# Replacements in a nanobody designed against a DUF4160 protein

The starting design was a 115-residue nanobody (VHH), modelled with all three binding loops (CDRs) against a DUF4160 domain-containing protein from Bacteroidota.

Target sequence: MPTLFIIFGLRFYFYADEHLPIHIHIENGDGRAKINIDPIKTVYNKGIKPQDIKKAIRIIETYQDEIIEKWNEFHGE

Starting design: QLQLVESGGGLVQAGGSMRLSCAASRNTAEMFMGWHRQAPGKQRELVAKILLNLLKYADSVKGRFTISRDNTKNTVYLQMNSLKVEDTAVYYCAAFDLNEERYYWGQGTQVTVSS

The predicted pose of the binder on its target:
């Protein structure tokens, strides 16, 4: 499971298995969450604080296209 | 509380290259850093931005411009290749701090591309 990056104590990563819709996982010491990328939607949040989810969403919104490209590179060449 | 200082602008012939630098007065590793530009009579537009290893470019500069950063120097760069007259503008360094939800701007550096 490749880590895309770590910021604000949040690890952003993909699962090895391919599942549509395109999504990203985030985790920290408080918990984990799954966020679809197109459209951007929190699928679940298990313990990540609201302020951390807000930062995660802002990053995903800003770099949506770039995250999709990395997902395609990892999963679907 | 965050100062951004651009350098590297000037006059260059079309087809040429130029590198802009933006030095920050403190650590920006967890900020959105970027370059915007404003041509005479036009609105300021995004040129490129970087957060960690995520890069984004305006369509008009893809393949010609490269944004990069050196976190040990708190510096962001814009390498501009294959310059066109249409790239003539004042180029501004910007930082957005997600924790403060606040933008910081540099004073700008003029880039002039002559035919």

Residues are numbered sequentially along each chain, not by an antibody scheme. The site had a hydrophobic centre, formed by the target's strand residues Phe5 and Ile7, loop residue Phe8, and helical residues Ile59 and Tyr63. CDR1 and CDR2 covered much of this patch, while CDR3 reached from it to a positively charged edge made of target Lys54, Lys55 and Arg58.

All structures and outcomes here were computed, and none was checked by experiment. Each variant was compared with the baseline, meaning the best design so far, which at first was the starting design.

## L54E

Replacing binder Leu54 in CDR2 with glutamate made predicted binding much weaker. The leucine had rested against target Phe5, Tyr63 and Lys70, whereas the variant could not be placed reliably. The cost of burying a charge beside aromatic rings probably outweighed any attraction to the lysine. Leu54 was retained.

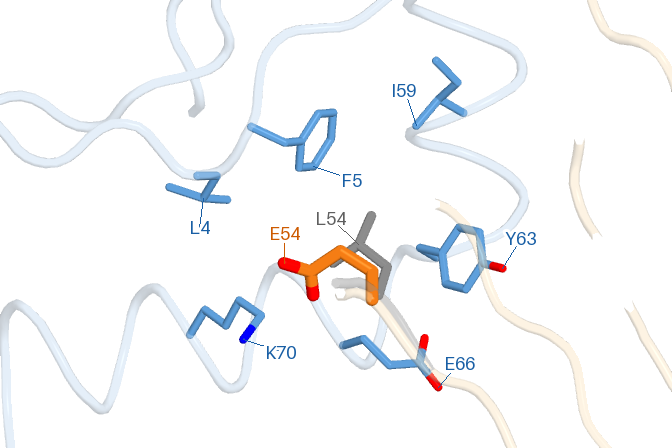
L54E overlaid on the baseline pose, with the old side chain gray, the new one orange, and target residues including Phe5, Tyr63 and Lys70 blue. These views use one predicted model apiece and draw its polar contacts as dashes; some don't hold up in repeat predictions, and the text doesn't count them.

## L51K

Predicted affinity was far lower with lysine in place of the binder's CDR2 residue Leu51. That leucine had nestled among target Ile7, Ile59 and Tyr63, with its backbone hydrogen-bonded to Tyr63. No dependable arrangement emerged for the variant, which suggests that this oily centre could not accommodate a charged group. The baseline stood.

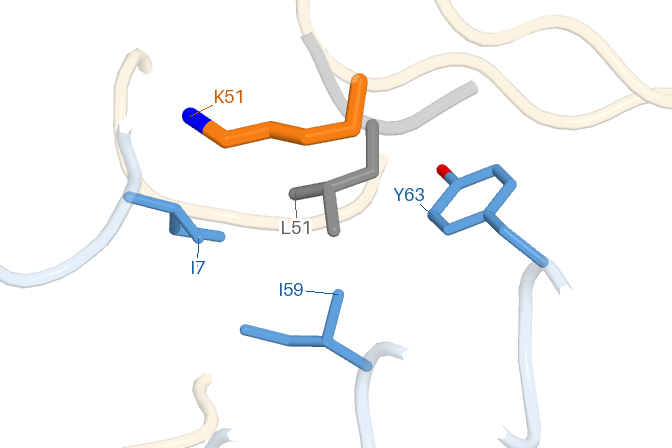
L51K beside target Ile7, Ile59 and Tyr63.

## I50Y

Tyrosine at binder position 50, also in CDR2, left the modelled interaction about the same. Both the original isoleucine and the tyrosine only grazed target Tyr63, so the larger ring apparently found little extra surface to cover. The replacement was not kept.

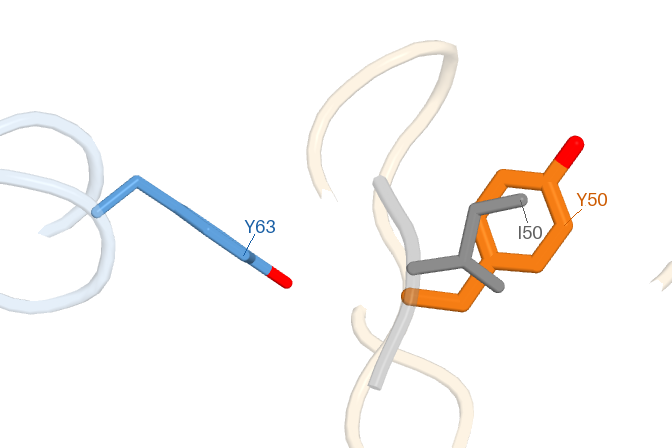
I50Y shown with target Tyr63.

## K56R

Exchanging binder Lys56 in CDR2 for arginine was expected neither to help nor to hurt. Lysine had donated a hydrogen bond to the backbone of target Thr62. Arginine instead lay against target Tyr63 and Glu66 and formed salt bridges with Asp65 and Glu66. These contacts may have gained little because water competes well for surface charges. Lys56 stayed.

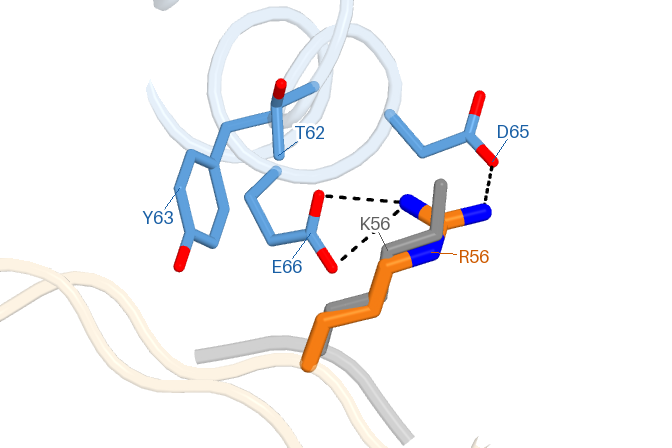
K56R near target Thr62, Tyr63, Asp65 and Glu66.

## L54G

Reducing binder Leu54 to glycine was predicted to impair binding severely. No side chain remained to meet target Phe5, Tyr63 and Lys70, and the nanobody's placement became uncertain. Since glycine adds no charge, the result pointed to a need for the leucine's hydrophobic bulk, although a more flexible CDR2 could also have contributed. The variant was dropped.

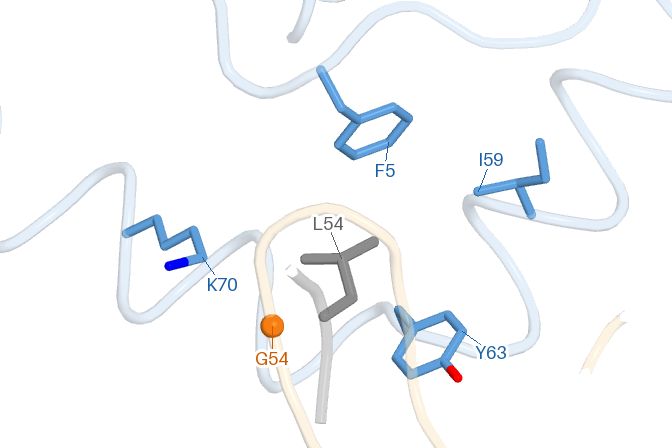
L54G superimposed on the baseline pose, with target Phe5, Ile59, Tyr63 and Lys70.

## L55T

Predicted binding was essentially unchanged when threonine replaced binder Leu55 in CDR2. Either side chain made only glancing contact with target Tyr63 and Glu66, which probably explains why a smaller, polar residue was tolerated. The hydrogen bond from binder Lys56 to the target Thr62 backbone disappeared without evident cost. The baseline kept its leucine.

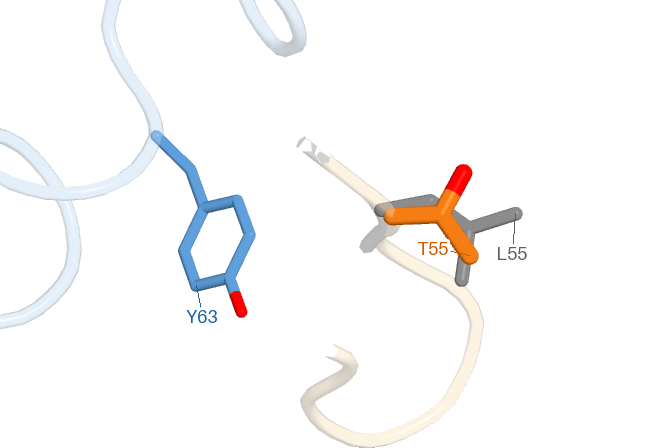
L55T next to target Tyr63.

## L52Y

The modelled interaction got weaker with tyrosine in place of binder Leu52. This CDR2 leucine had lain across the target strand at Phe5 and Ile7, and the variant gave no trustworthy pose from which to read new contacts. A broad, rigid ring may have been hard to fit against the strand. The replacement was set aside.

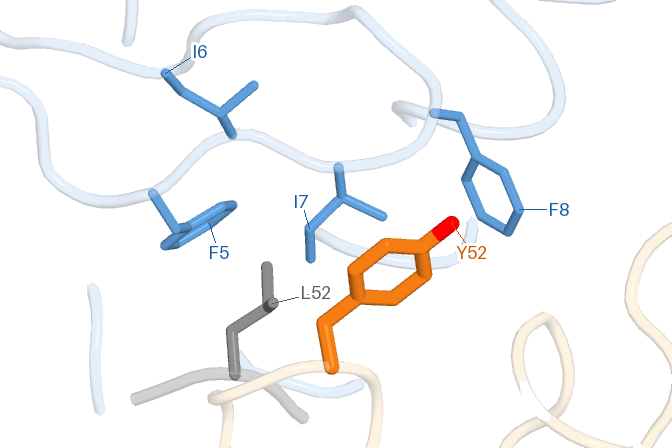
L52Y alongside target Phe5, Ile6, Ile7 and Phe8.

## K56L

Leucine at binder position 56 made no appreciable difference to predicted affinity. It traded the lysine's hydrogen bond to the target Thr62 backbone for nonpolar contact with target Tyr63. Elsewhere, binder Leu54 gained contact with target Glu66, and binder Lys49 lost touch with target Thr62. With lysine, arginine and leucine faring alike, charge here seemed dispensable. The baseline did not change.

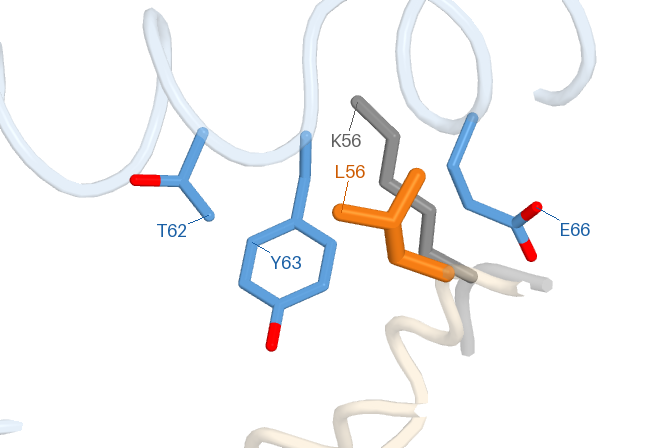
K56L with target Thr62, Tyr63 and Glu66.

## L54I

Changing binder Leu54 to its isomer, isoleucine, was expected to hurt binding, though less than glutamate or glycine had. The model was too uncertain to show whether the contacts with target Phe5, Tyr63 and Lys70 survived. Isoleucine is similarly hydrophobic but branches closer to the backbone, so shape appeared to matter as well. Leucine remained in place.

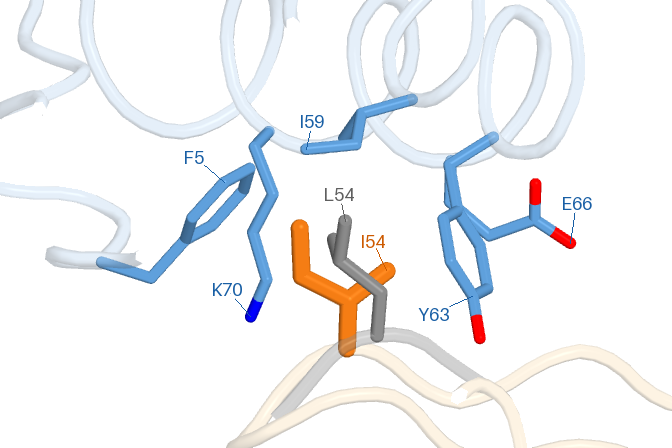
L54I among target Phe5, Ile59, Tyr63, Glu66 and Lys70.

## E101D

Shortening binder Glu101 in CDR3 to aspartate left predicted binding about level. Glutamate's salt bridge with target Lys54 gave way to one between aspartate and target Arg58, and binder Lys56 lost its hydrogen bond to the target Thr62 backbone. One ion pair on this basic edge seemed about as useful as another, and the replacement was not adopted.

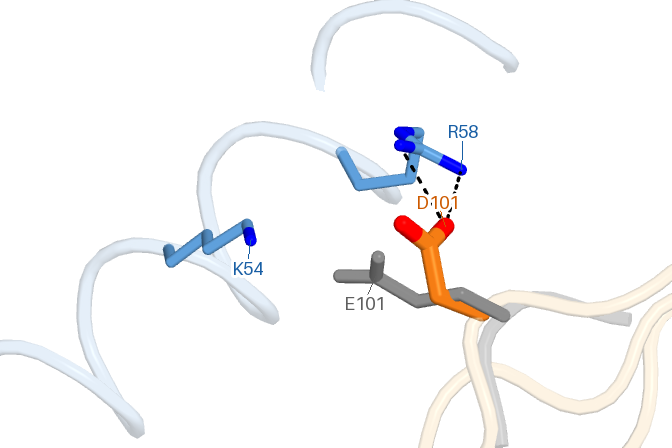
E101D with target Lys54 and Arg58.

## F32I

Predicted binding was stronger when isoleucine replaced binder Phe32 in CDR1. The phenylalanine had touched target Ile59, Thr62 and Tyr63, while isoleucine met only Tyr63. The hydrogen bond from binder Lys56 to the target Thr62 backbone was also lost. These contacts did not explain the gain, though a smaller side chain might have relieved crowding against the helix. F32I entered the baseline.

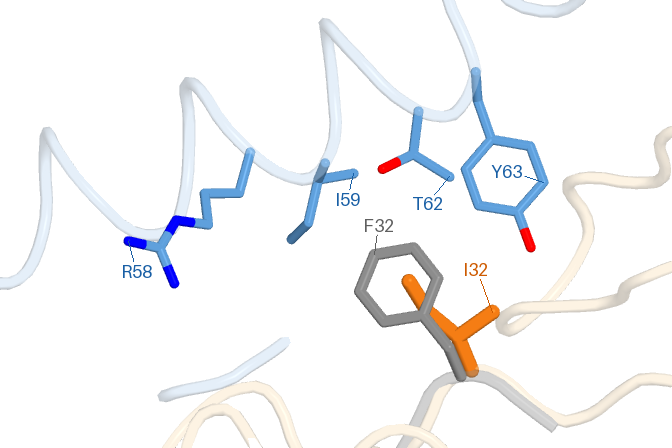
F32I facing target Arg58, Ile59, Thr62 and Tyr63.

## L98T

On the baseline carrying F32I, threonine in place of binder Leu98 made the modelled interaction far weaker. This CDR3 leucine had spanned target Phe8 in the loop and Arg58 and Ile59 in the helix. The variant had no reliable placement, plausibly because threonine was too short and polar to cover the same surface. It was not carried forward.

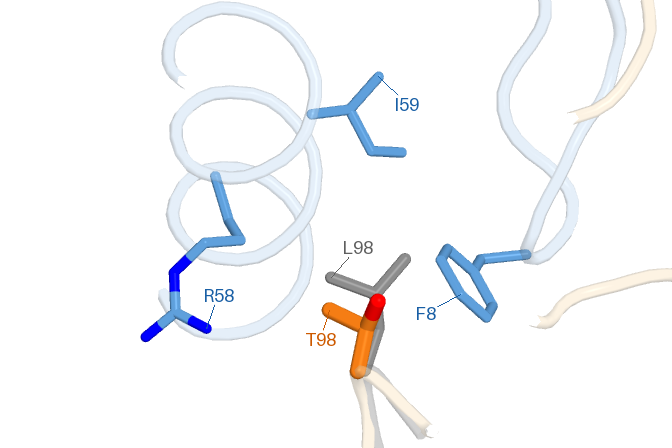
L98T near target Phe8, Arg58 and Ile59.

## L98M

Methionine at binder position 98 was predicted to impair binding, less severely than threonine. It preserved the leucine's contacts with target Phe8 and Ile59 but lost Arg58, and binder Ile32 no longer met target Tyr63. A flexible hydrophobic chain seemed to substitute only partly for the branched leucine, which was retained.

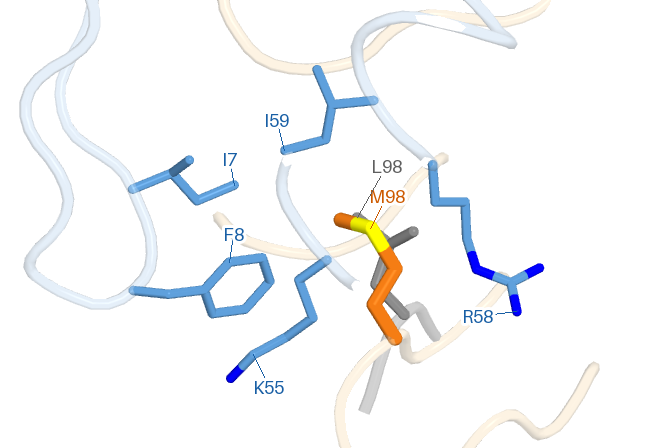
L98M amid target Ile7, Phe8, Lys55, Arg58 and Ile59.

## E30F

Replacing binder Glu30 in CDR1 with phenylalanine lowered predicted affinity sharply. Both side chains lay against target Ile7 and Phe8, but only glutamate made a hydrogen bond to the Phe8 backbone. Losing that bond was a likely cause, perhaps compounded by the ring's bulk. Even a hydrophobic patch can expose backbone groups that need a polar partner. Glu30 stayed.

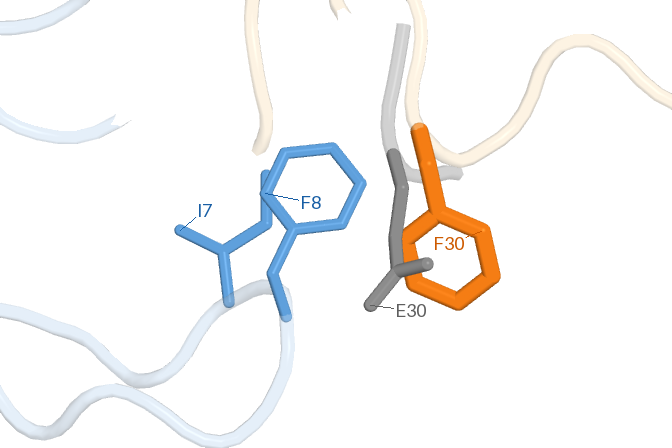
E30F against target Ile7 and Phe8.

## L52A

Trimming binder Leu52 to alanine had little effect on predicted binding. Alanine still reached target Phe5 but no longer Ile7, and binder Asn99 lost contact with target Phe8. Most of this leucine therefore appeared expendable, consistent with tyrosine having suffered from its own awkward fit. The baseline was left as it was.

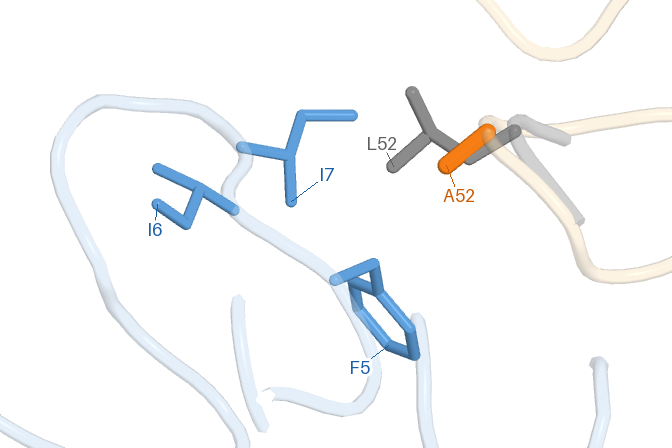
L52A beside target Phe5, Ile6 and Ile7.

## E101M

Methionine in place of binder Glu101 was predicted to improve binding. The salt bridge to target Lys54 was given up, and the new CDR3 side chain settled along target Lys54, Lys55 and Arg58. Lysine and arginine carry their charges on long hydrocarbon stems, and covering these may have been worth more than the ion pair offered by glutamate or aspartate. E101M joined F32I in the baseline.

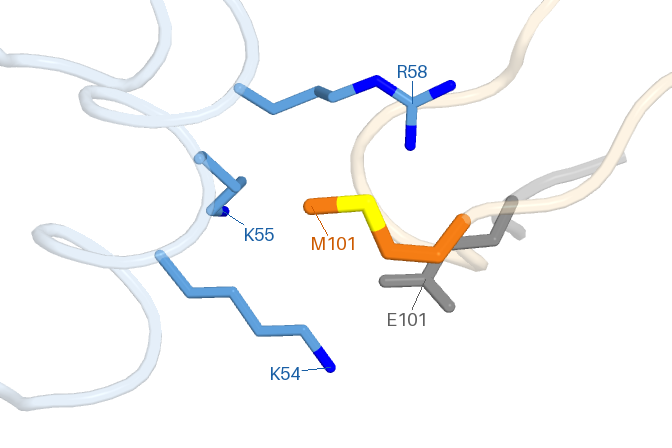
E101M alongside target Lys54, Lys55 and Arg58.

## L52R

Predicted affinity was higher with arginine replacing binder Leu52. Arginine maintained the contacts with target Phe5 and Ile7 and added a hydrogen bond to the backbone of target Ile6, while binder Asn99 lost contact with target Phe8. Its flexible stem could presumably follow the strand more easily than a tyrosine ring, and its polar tip offered bonding that leucine and alanine side chains lack. L52R was kept.

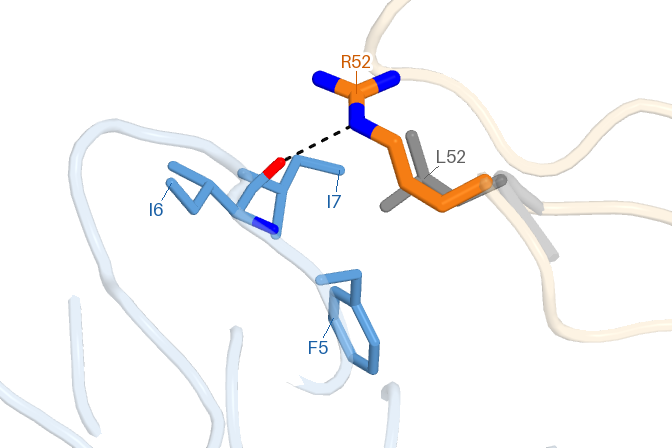
L52R with target Phe5, Ile6 and Ile7.

## F32I+E101M+L52R

The highest-ranked design combined F32I+E101M+L52R. Its predicted binding was much stronger than that of the starting design, and its interface was modelled with confidence.

Final design: QLQLVESGGGLVQAGGSMRLSCAASRNTAEMIMGWHRQAPGKQRELVAKILRNLLKYADSVKGRFTISRDNTKNTVYLQMNSLKVEDTAVYYCAAFDLNEMRYYWGQGTQVTVSS

In this model, CDR2 also made hydrogen bonds from the binder Ile50 backbone to target Tyr63 and from binder Asn53 to the target Leu4 backbone. Binder Ile32 touched target Thr62 and Tyr63, and binder Lys56 bonded to the target Thr62 backbone and paired with target Glu66.

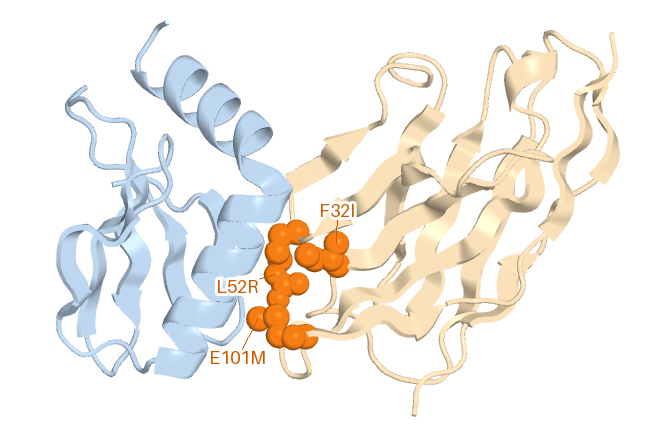
The whole final complex, with the target pale blue, the binder pale orange, and the side chains of F32I+E101M+L52R as orange spheres.

## What this target wants from a binder

The predictions favored leucines at binder positions 51, 54 and 98 to cover the hydrophobic surface of target Phe5, Ile7, Phe8, Ile59 and Tyr63. Around that centre, they favored side chains that both lie against the target and hydrogen-bond to its backbone, namely binder Glu30 and Arg52. Isoleucine was preferred to phenylalanine at binder position 32, and methionine to either acid at 101, beside the target's basic edge. Binder positions 50, 55 and 56 were indifferent to the replacements tried, even when salt bridges were added.

The predictions argued against lysine at binder position 51, glutamate or glycine at 54, threonine at 98, and the aromatic rings tried at 30 and 52. Even isoleucine at 54 and methionine at 98 were expected to hurt, so those anchors appeared to need leucine's shape as well as its hydrophobicity.